# Reading an Interface One Substitution at a Time: A Minibinder for Arsenate Reductase

The target is arsenate reductase from Polynucleobacter; the sequence shown may be one domain of it.

Target sequence: MKTYNILFLCTHNSGRSIIAEALASTQAKGKFTGYSAGSTPGDTVSPYAIEIAKEHGYDLSKLRSKSWDEYALPDAPHMDFIITVCDNAAGEECPYWPGNPAVAHWGFPDPSLVEGSEEKKRQAYKDVMVGLKKRIDILADLPDESLDSLNIKAIHSQV

Starting binder sequence: SRRRREIRRRYRRVVKRFRKLAKEKGMSKETVKEVLEALEDLVEDLENPNVGFIDLVILIHMLKDEDEEVREKFYEFLEEFVEEVKEL

Folding the sequences together gives this model.
């Protein structure tokens, strides 16, 4: 079975993209290896995102907020898909990585902006997790030839 | 830009047609919300110069368990929309 690398991008790499990394790596039956990065990475990963990653069995030692520049290095893994997970509809500027445009944009509200009880905050991150899981599960169920036609190499060759 | 305005105008037509169909077929509010959210992702893909069709595949699969008429009519709305955007 071929394994595909997916890079999830948001601005700070603290919540939404972290959750996506964990889900792609654990919930896709070995079809994906998830990675994440930010254009302006924060200092820490959200404890609520860590909680979700832990619940799904992800190796927590891999979780850190990091710059997309790490994935431009010569020894970085090759990415088959790059997907943004920010909220353009709310006026958030989704990161644009010159030379490495995303092949899809999955808009999600920033859960770190939710105020209130700890339960409310957790629920905001879980809502994002649910939406990400639905999309990742659909991609994971596709045959390899379908995924090969949708990846960065195939998309860029059309341009 | 002009292209983005034209895409958004056609998008609103697809939304209106889908909401009418969804109401007629009694689709759950949860499913309607999810489809509209994924449709917005597709619109945003099409507004950018590097177009990915992953979100089109996601939309089709989100409806796989719905009534056959819903699937067929929505697929027609999507085909028309994508073809019109290609002409812009």
């Amino acid at each position: 079975m071929k394994t595909y690398n997916i890079l999830f991008l948001c601005t700070h790499n603290s919540g939404r993209s972290i959750i996506a990394e964990a889900l792609a790596s654990t919930q896709a039956k070995g079809k994906f290896t998830g990675y994440s990065a930010g254009s302006t990475p924060g200092d820490t990963v959200s404890p609520y995102a860590i909680e979700i990653a832990k619940e799904h069995g992800y190796d927590l030692s891999k979780l850190r907020s990091k710059s997309w520049d790490e994935y431009a290095l010569p020894d970085a893994p090759h990415m088959d898909f790059i997907i943004t997970v920010c909220d353009n509809a709310a006026g958030e500027e989704c990161p644009y990585w010159p030379g490495n445009p995303a092949v899809a944009h999955w808009g999600f509200p920033d859960p770190s902006l939710v105020e209130g009880s700890e339960e409310k905050k957790r629920q905001a991150y879980k809502d994002v997790m649910v939406g990400l899981k639905k999309r990742i599960d659909i991609l994971a169920d596709l045959p390899d030839e379908s995924l090969d036609s949708l990846n960065i190499k195939a998309i860029h060759s059309q341009v | 830009s002009r292209r983005r305005r034209e895409i958004r105008r056609r998008y609103r037509r697809v939304v209106k047609r889908f909401r009418k169909l969804a109401k007629e077929k009694g689709m759950s509010k949860e499913t309607v919300k999810e489809v509209l959210e994924a449709l917005e992702d597709l619109v945003e893909d099409l507004e950018n110069p590097n177009v990915g069709f992953i979100d089109l595949v996601i939309l089709i699969h989100m409806l796989k368990d719905e009534d056959e008429e819903v699937r067929e009519k929505f697929y027609e709305f999507l085909e028309e929309f994508v073809e019109e955007v290609k002409e812009l």

Every structure and outcome below is computed by a structure prediction model, and none has been tested by experiment.

## Leucine for Glu37, serine for Ala38, histidine for Asp41, aspartate for Ile58

Q: The starting design is the first parent sequence. A mutant carries leucine in place of Glu37, serine in place of Ala38 and histidine in place of Asp41, all on binder helix 2, plus aspartate in place of Ile58 on helix 3. Does this help?

A: No, the mutant is predicted to bind worse, and the parent sequence stays. In the parent, Asp41 pairs with target Arg135, packs on Trp106 and hydrogen-bonds to the backbone of Gly107. Ile58 packs on Trp106, Arg135 and Ile138, while Glu37 and Ala38 only graze Arg135. The model cannot place the mutant with confidence, so its contacts are unreadable. Putting a charge where Ile58 meets greasy side chains may be part of the problem, but the four substitutions are not separated.

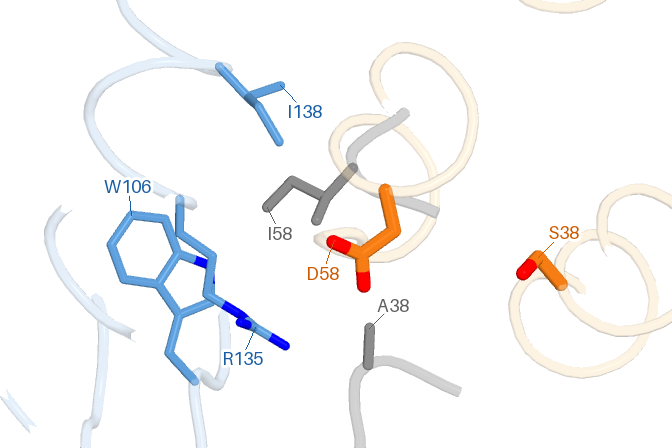
Aspartate in place of Ile58 and serine in place of Ala38, near target residues Trp106, Arg135 and Ile138; old side chains are gray, new ones orange and target residues blue. Only one of the repeated predictions is pictured each time, with dashes for its possible hydrogen bonds; only those that persist from model to model count as bonds in the text.

## Glutamate for Lys86

Q: Lys86 lies on helix 4 of the binder. What happens when glutamate takes its place, reversing the charge?

A: Predicted binding is essentially unchanged, and the parent sequence is kept. Neither Lys86 nor Glu86 holds a steady contact with the target. With no partner nearby, the charge reversal probably has little to act on.

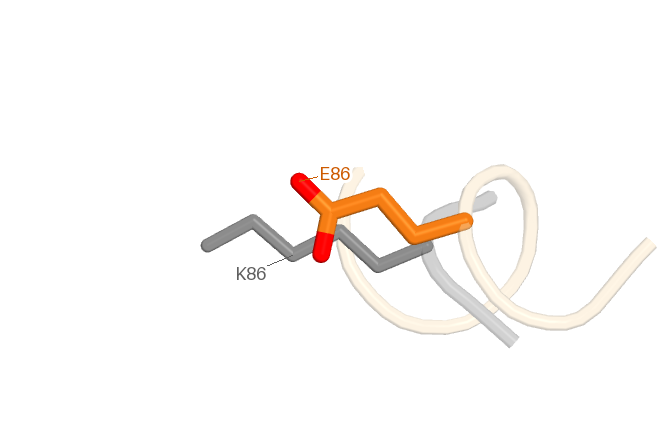
Glutamate in place of Lys86, with no target residue close enough to be drawn.

## Aspartate for Glu37

Q: Position 37 on helix 2 returns, this time alone. Aspartate replaces Glu37, keeping the negative charge on a shorter side chain. Better, worse or the same?

A: The mutant is predicted to bind better and becomes the new parent sequence. The contacts do not say why: Glu37 touches target Arg135 only lightly, and so does Asp37.

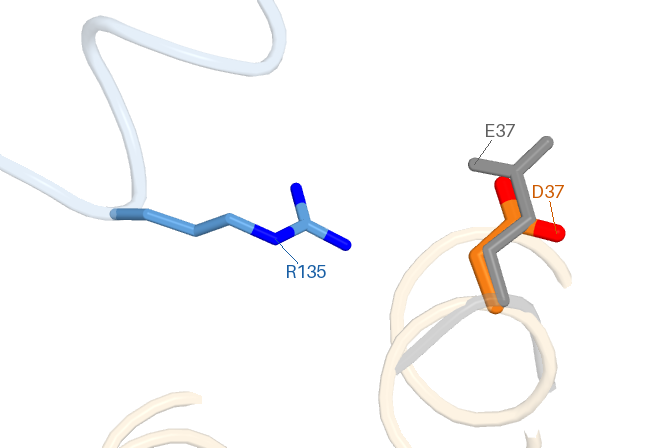
Aspartate in place of Glu37, near target residue Arg135.

## Arginine for Asp41

Q: On helix 2, arginine now stands in place of Asp41, as a single substitution. How does the mutant compare with the parent sequence?

A: It is predicted to bind far worse, so the parent sequence stands. Asp41 has a salt bridge with target Arg135, a hydrogen bond to the backbone of Gly107, and packing on His105 and Trp106. With Arg41 the model finds no pose it trusts. A likely reason is charge: arginine would face another arginine where an acid had been paired with it.

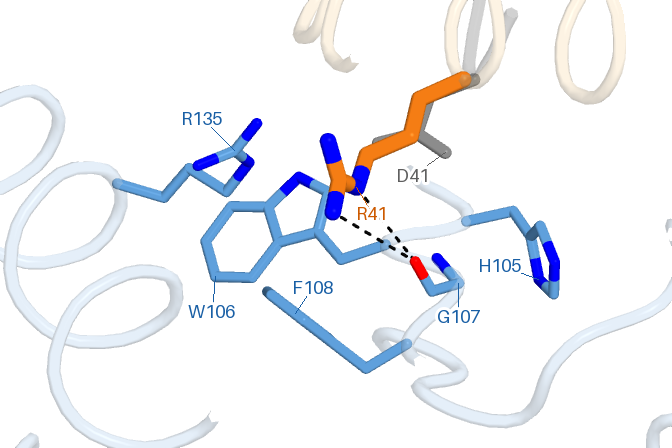
Arginine in place of Asp41, near target residues His105, Trp106, Gly107, Phe108 and Arg135.

## Aspartate for Glu34

Q: Glu34 sits one stretch earlier on helix 2. Aspartate replaces it, again a shorter acid for a longer one. What follows?

A: This substitution is expected to enhance affinity, and the mutant is carried forward as the parent sequence. Glu34 packs on target Lys134; Asp34 keeps that packing and adds a salt bridge. Elsewhere, binder Glu30 also forms a salt bridge with Lys134, and Val51 now packs on Val103. The gain plausibly reflects better charge pairing around Lys134.

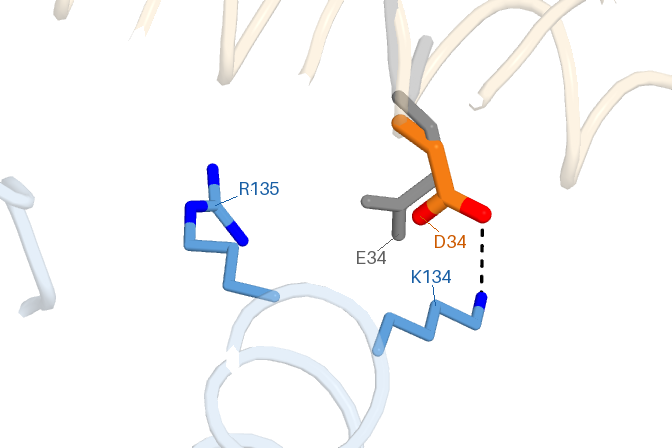
Aspartate in place of Glu34, near target residues Lys134 and Arg135.

## Lysine for Asp41

Q: Position 41 is changed once more, with lysine in place of Asp41. Is lysine's side chain acceptable here?

A: The substitution is computed to be strongly unfavorable, and the parent sequence remains. Asp41 still offers its salt bridge to Arg135, its hydrogen bond to the Gly107 backbone and its packing on His105 and Trp106. The Lys41 mutant has no reliable modelled pose. As with arginine, a positive charge near Arg135 is the probable difficulty.

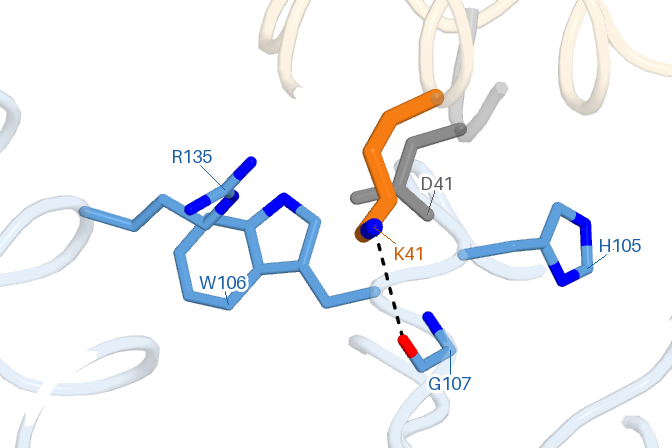
Lysine in place of Asp41, near target residues His105, Trp106, Gly107 and Arg135.

## Methionine for Glu47

Q: Near the end of helix 2, methionine replaces Glu47, trading a charge for a greasy side chain. What does the model make of it?

A: Predicted binding is improved, and this mutant becomes the parent sequence. Yet neither Glu47 nor Met47 has a steady contact with the target. Two other binder residues gain packing, Glu44 on His105 and Ile58 on Leu139, but how position 47 would bring that about is not clear from the contacts.

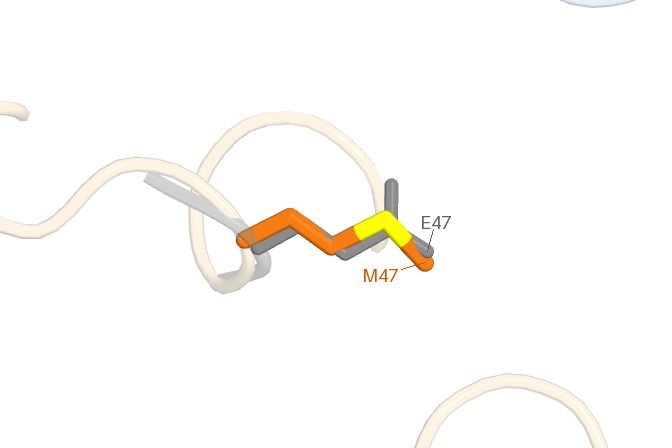
Methionine in place of Glu47, with no target residue close enough to be drawn.

## Glutamate for Asp34

Q: Now the parent sequence has Asp34, and glutamate is put back in its place. Does the longer acid do as well in this newer background?

A: No, affinity is expected to fall, and Asp34 is retained. Glu34 keeps the salt bridge with target Lys134 but loses the packing on it. Glu30 also loses its salt bridge with Lys134, Asn48 its hydrogen bond to His105, and Asn50 its packing on Pro101. Met62 gains packing on Lys134. Since the charge is the same, side-chain length is the likely difference.

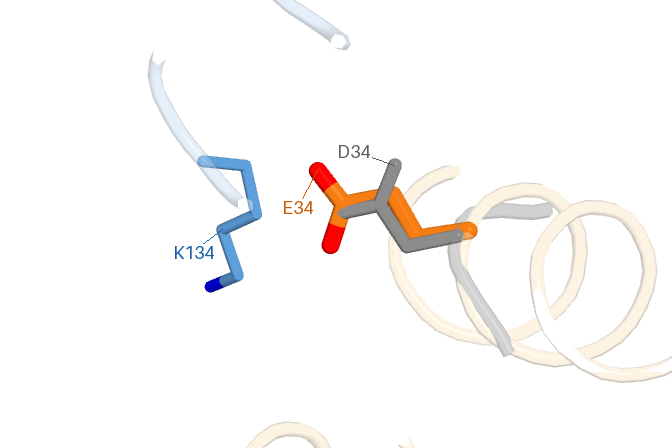
Glutamate in place of Asp34, near target residue Lys134.

## Proline for Glu30, asparagine for Asp45, phenylalanine for Val51, leucine for Ile58

Q: Four substitutions arrive together: proline in place of Glu30 and asparagine in place of Asp45 on helix 2, phenylalanine in place of Val51 in the loop, and leucine in place of Ile58 on helix 3. Where does this leave the mutant?

A: Far behind: it is predicted to bind much worse, and the parent sequence is unchanged. Pro30 cannot keep Glu30's salt bridge with target Lys134. Asn45 exchanges a hydrogen bond to the backbone of His105 for one to the backbone of Val103, and packs on Ala104 and His105. Phe51 gives up packing on Val103, though its backbone hydrogen-bonds to Ser157. Leu58 still packs on Trp106, Arg135 and Ile138 but not Leu139. Glu40 and Asp55 gain contacts, while Asn48 loses its bond to His105. Proline also tends to disturb helices, but nothing here isolates the cause.

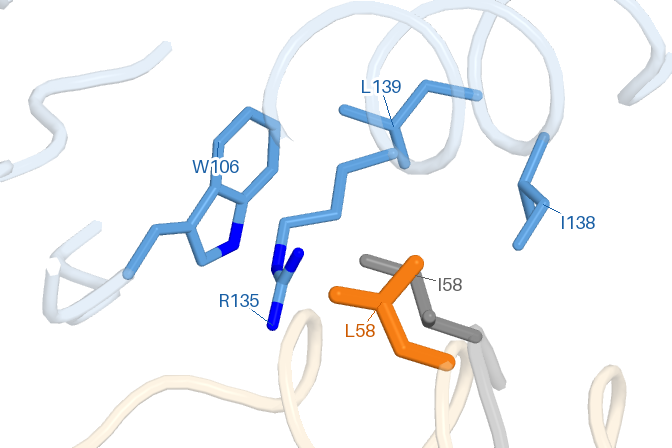
Leucine in place of Ile58, near target residues Trp106, Arg135, Ile138 and Leu139.

## Phenylalanine for Ile58

Q: Phenylalanine alone now replaces Ile58 on helix 3. Can this site take a larger, aromatic side chain?

A: Apparently not: the mutant is predicted to bind far worse, and Ile58 stays in the parent sequence. Ile58 packs on target Trp106, Arg135, Ile138 and Leu139. With Phe58, no dependable pose emerges. The ring may simply be too bulky for the space isoleucine fills.

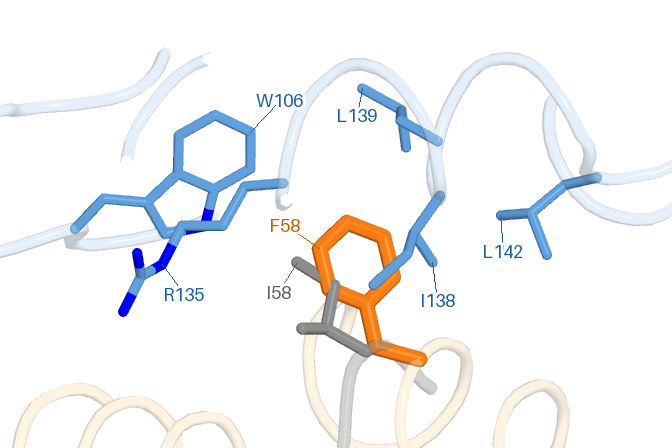
Phenylalanine in place of Ile58, near target residues Trp106, Arg135, Ile138, Leu139 and Leu142.

## Isoleucine for Val51

Q: In the loop between helices 2 and 3, isoleucine replaces Val51, adding a little bulk. Is there room for it?

A: Predicted binding is reduced, and the parent sequence keeps Val51. Valine packs on target Val103, whereas Ile51 only brushes it. Asn48 loses its hydrogen bond to His105, Asn50 its packing on Pro101, and Ile58 its packing on Leu139. The added bulk may fit this loop poorly.

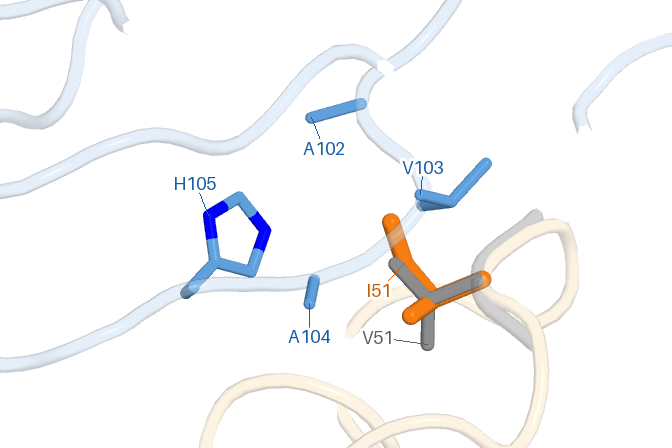
Isoleucine in place of Val51, near target residues Ala102, Val103, Ala104 and His105.

## Tyrosine for Glu40, leucine for Asp41, arginine for Glu44, valine for Asp55

Q: Four acids go at once. Tyrosine replaces Glu40, leucine replaces Asp41 and arginine replaces Glu44 on helix 2, while valine replaces Asp55 on helix 3. What is the result?

A: The combination is computed to be highly unfavorable, and the parent sequence stands. It removes Asp41's salt bridge with Arg135 along with its other contacts, and Asp55's hydrogen bond to Trp106. Glu44 had packed on Asn88 and His105, and Glu40 had lightly touched Ala89. No trustworthy pose replaces them. Losing the acid opposite Arg135 probably contributes, though the shares cannot be divided.

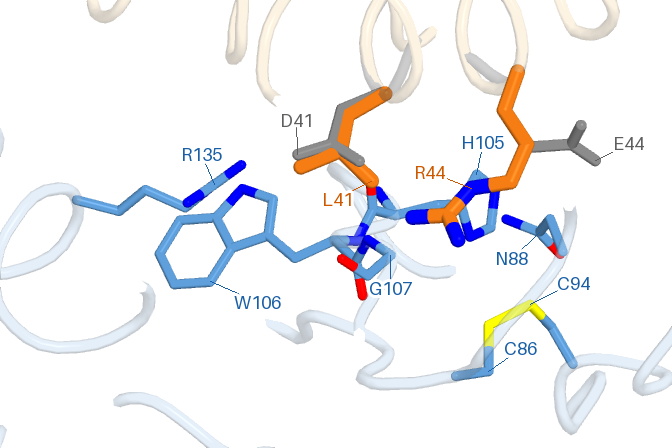
Leucine in place of Asp41 and arginine in place of Glu44, with the mutant laid onto the earlier design's pose, near target residues Cys86, Asn88, Cys94, His105, Trp106, Gly107 and Arg135.

## Aspartate for Glu30, asparagine for Asp34

Q: Two helix 2 positions change together, with aspartate in place of Glu30 and asparagine in place of Asp34. How does this pair fare?

A: The mutant is predicted to bind worse and is not carried forward. In the parent sequence both Glu30 and Asp34 form salt bridges with target Lys134. Asp30 reaches no steady partner, and Asn34 only skims Lys134. Asparagine has no charge to offer a lysine, which fits the loss, but the two substitutions are not told apart.

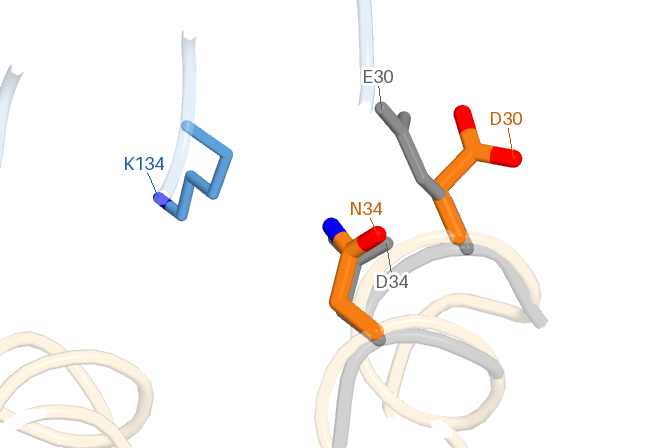
Asparagine in place of Asp34 and aspartate in place of Glu30, near target residue Lys134.

## Valine for Glu44, alanine for Val51

Q: Valine now replaces Glu44 on helix 2, and alanine replaces Val51 in the loop. One substitution removes a charge, the other trims a side chain. Is the pair an improvement?

A: Yes, affinity is expected to rise, and the mutant becomes the parent sequence. Val44 keeps the packing on target Asn88 and His105. Ala51 gives up packing on Val103, but its backbone hydrogen-bonds with that of Ile155. Leu46 newly packs on Ile155 and its backbone bonds to His156, while Asn50 bonds to Tyr96. Against this, Asn48, Ile54 and Ile58 each lose a contact. The new contacts around the loop may outweigh those losses; which substitution matters more is unknown.

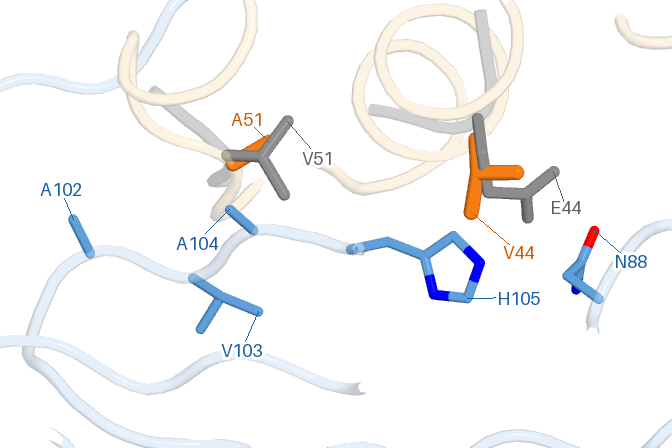
Alanine in place of Val51 and valine in place of Glu44, near target residues Asn88, Ala102, Val103, Ala104 and His105.

## Methionine for Ile58

Q: Ile58 on helix 3 is replaced once more, this time by methionine, which is also greasy but unbranched. Does the site accept it?

A: The mutant is predicted to bind worse, so the parent sequence keeps Ile58. Met58 still packs on target Trp106, Arg135 and Ile138, so its own contacts do not explain the result. Elsewhere Asp34 loses packing on Lys134 and Ile54 on Leu139, while His61 gains contacts with Asp141 and Met62 packs on Ile138.

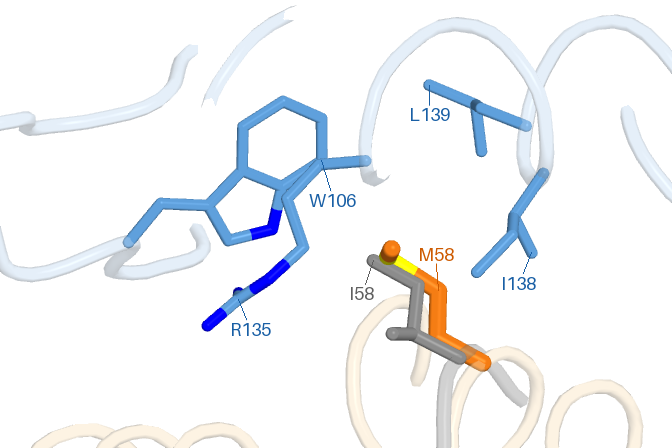
Methionine in place of Ile58, near target residues Trp106, Arg135, Ile138 and Leu139.

## Isoleucine for Asp41, methionine for Ile54

Q: Isoleucine replaces Asp41 on helix 2 as methionine replaces Ile54 on helix 3. What does the pair do?

A: It is predicted to bind far worse, leaving the parent sequence in place. Asp41 brings its salt bridge with Arg135 and neighboring contacts; Ile54 packs on Phe81, Ala104, Leu139 and Leu150. The mutant has no confident placement. Isoleucine cannot pair with Arg135, a plausible source of trouble, but this mutant alone does not settle what Met54 does.

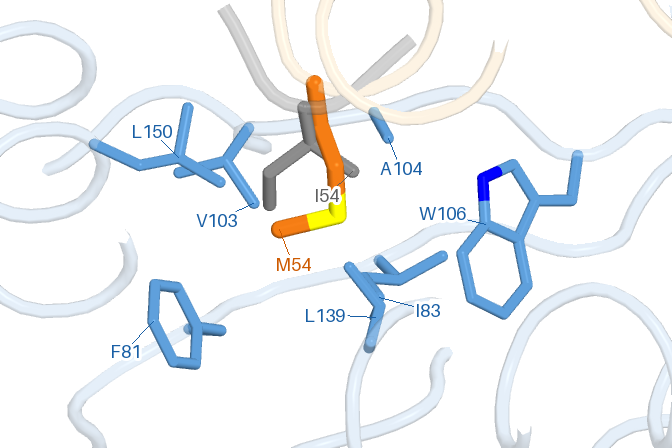
Methionine in place of Ile54, near target residues Phe81, Ile83, Val103, Ala104, Trp106, Leu139 and Leu150.

## Serine for Asp45, tyrosine for Asp55

Q: Two more acids are replaced: serine takes the place of Asp45 on helix 2, and tyrosine that of Asp55 on helix 3. Can the interface do without them?

A: Predicted binding is greatly reduced, and both acids stay in the parent sequence. Asp45 hydrogen-bonds to the backbone of target His105, and Asp55 to Trp106. The model offers no pose it trusts for the mutant. Losing these polar partners may be costly, and tyrosine is also much larger than aspartate, but the two effects are entangled.

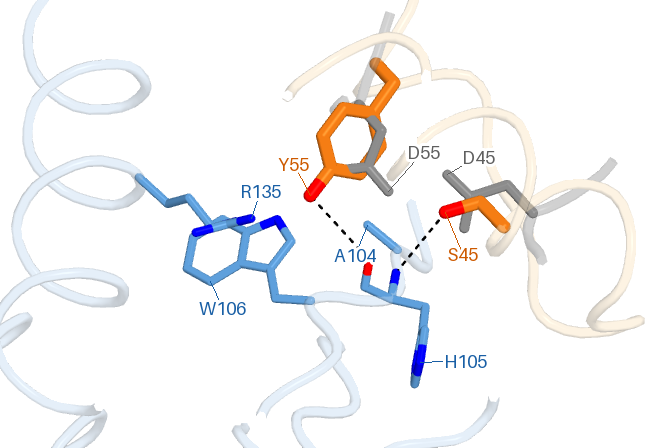
Tyrosine in place of Asp55 and serine in place of Asp45, near target residues Ala104, His105, Trp106 and Arg135.

## Alanine for Glu30, proline for Phe53, methionine for Ile54, arginine for Glu79

Q: Alanine replaces Glu30 on helix 2, proline replaces Phe53 in the loop, methionine replaces Ile54 on helix 3, and arginine replaces Glu79 on helix 4. What is the combined effect?

A: The combination is computed to be favorable, and the mutant becomes the parent sequence. Ala30 loses the salt bridge with target Lys134. Pro53 shifts its packing from Ala154 and Ile155 to Leu150 and Gln158. Met54 keeps Ile54's contacts and adds Ile83 and Trp106, while Arg79 packs on Val159, where Glu79 touched nothing steadily. Asn50 and Asp55 also gain contacts. The broader greasy packing of Met54 may help, but no single substitution can claim the gain.

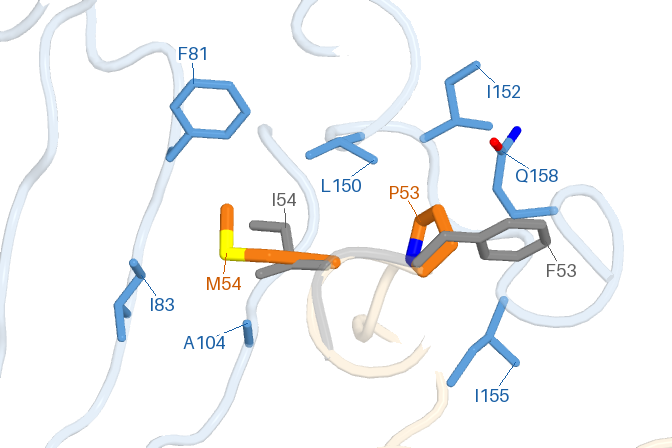
Methionine in place of Ile54 and proline in place of Phe53, near target residues Phe81, Ile83, Ala104, Leu150, Ile152, Ile155 and Gln158.

## The best design

This last mutant is the best design overall, and it is predicted to bind far better than the starting sequence.

Final binder sequence: SRRRREIRRRYRRVVKRFRKLAKEKGMSKATVKDVLDALEDLVVDLMNPNAGPMDLVILIHMLKDEDEEVREKFYEFLREFVEEVKEL

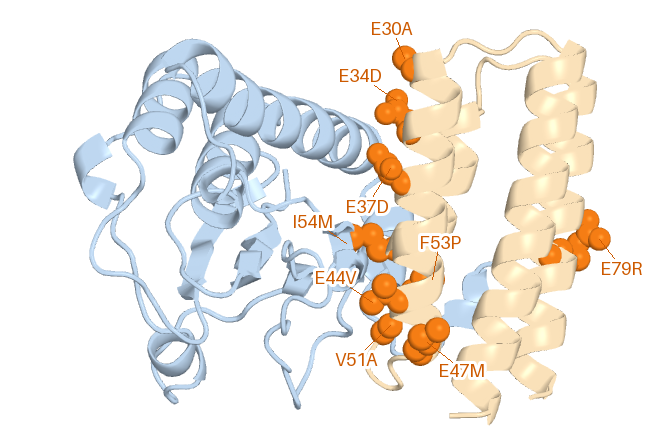
The whole final complex, with the target in pale blue, the binder in pale orange and the side chains that differ from the start as orange spheres.

## What this target wants from a binder

The predictions favor an acid at position 41 above all. Asp41 meets target Arg135, Trp106 and the Gly107 backbone, and every replacement tried there sits in a losing mutant; arginine and lysine fail on their own. Position 34 favors a short acid facing Lys134: aspartate does better than glutamate in both directions. The second salt bridge to Lys134, from Glu30, seems dispensable, since the best design lacks it.

Position 58 favors isoleucine against Trp106, Arg135 and Ile138. Phenylalanine and methionine each do worse alone, and aspartate and leucine appear only in losing groups. Position 54 also wants a greasy side chain, for the pocket around Phe81, Ala104, Leu139 and Leu150. Methionine serves there in the best design, though it also appears in a losing mutant that lacks Asp41.

Aspartates at 45 and 55 are worth keeping for their hydrogen bonds near His105 and Trp106, although their replacements were only tried in company. In the loop, position 51 seems to favor a small residue: isoleucine alone is worse, and alanine belongs to a winning pair. Valine at 44, its partner, packs on Asn88 and His105 without needing a charge.

What to avoid, then, is positive charge near Arg135, extra bulk at 58 or 51, and the loss of the acids at 41 and 34. The gains at 37 and 47 are a reminder that some predicted improvements have no visible explanation in the contacts, and are better treated as observations than as rules.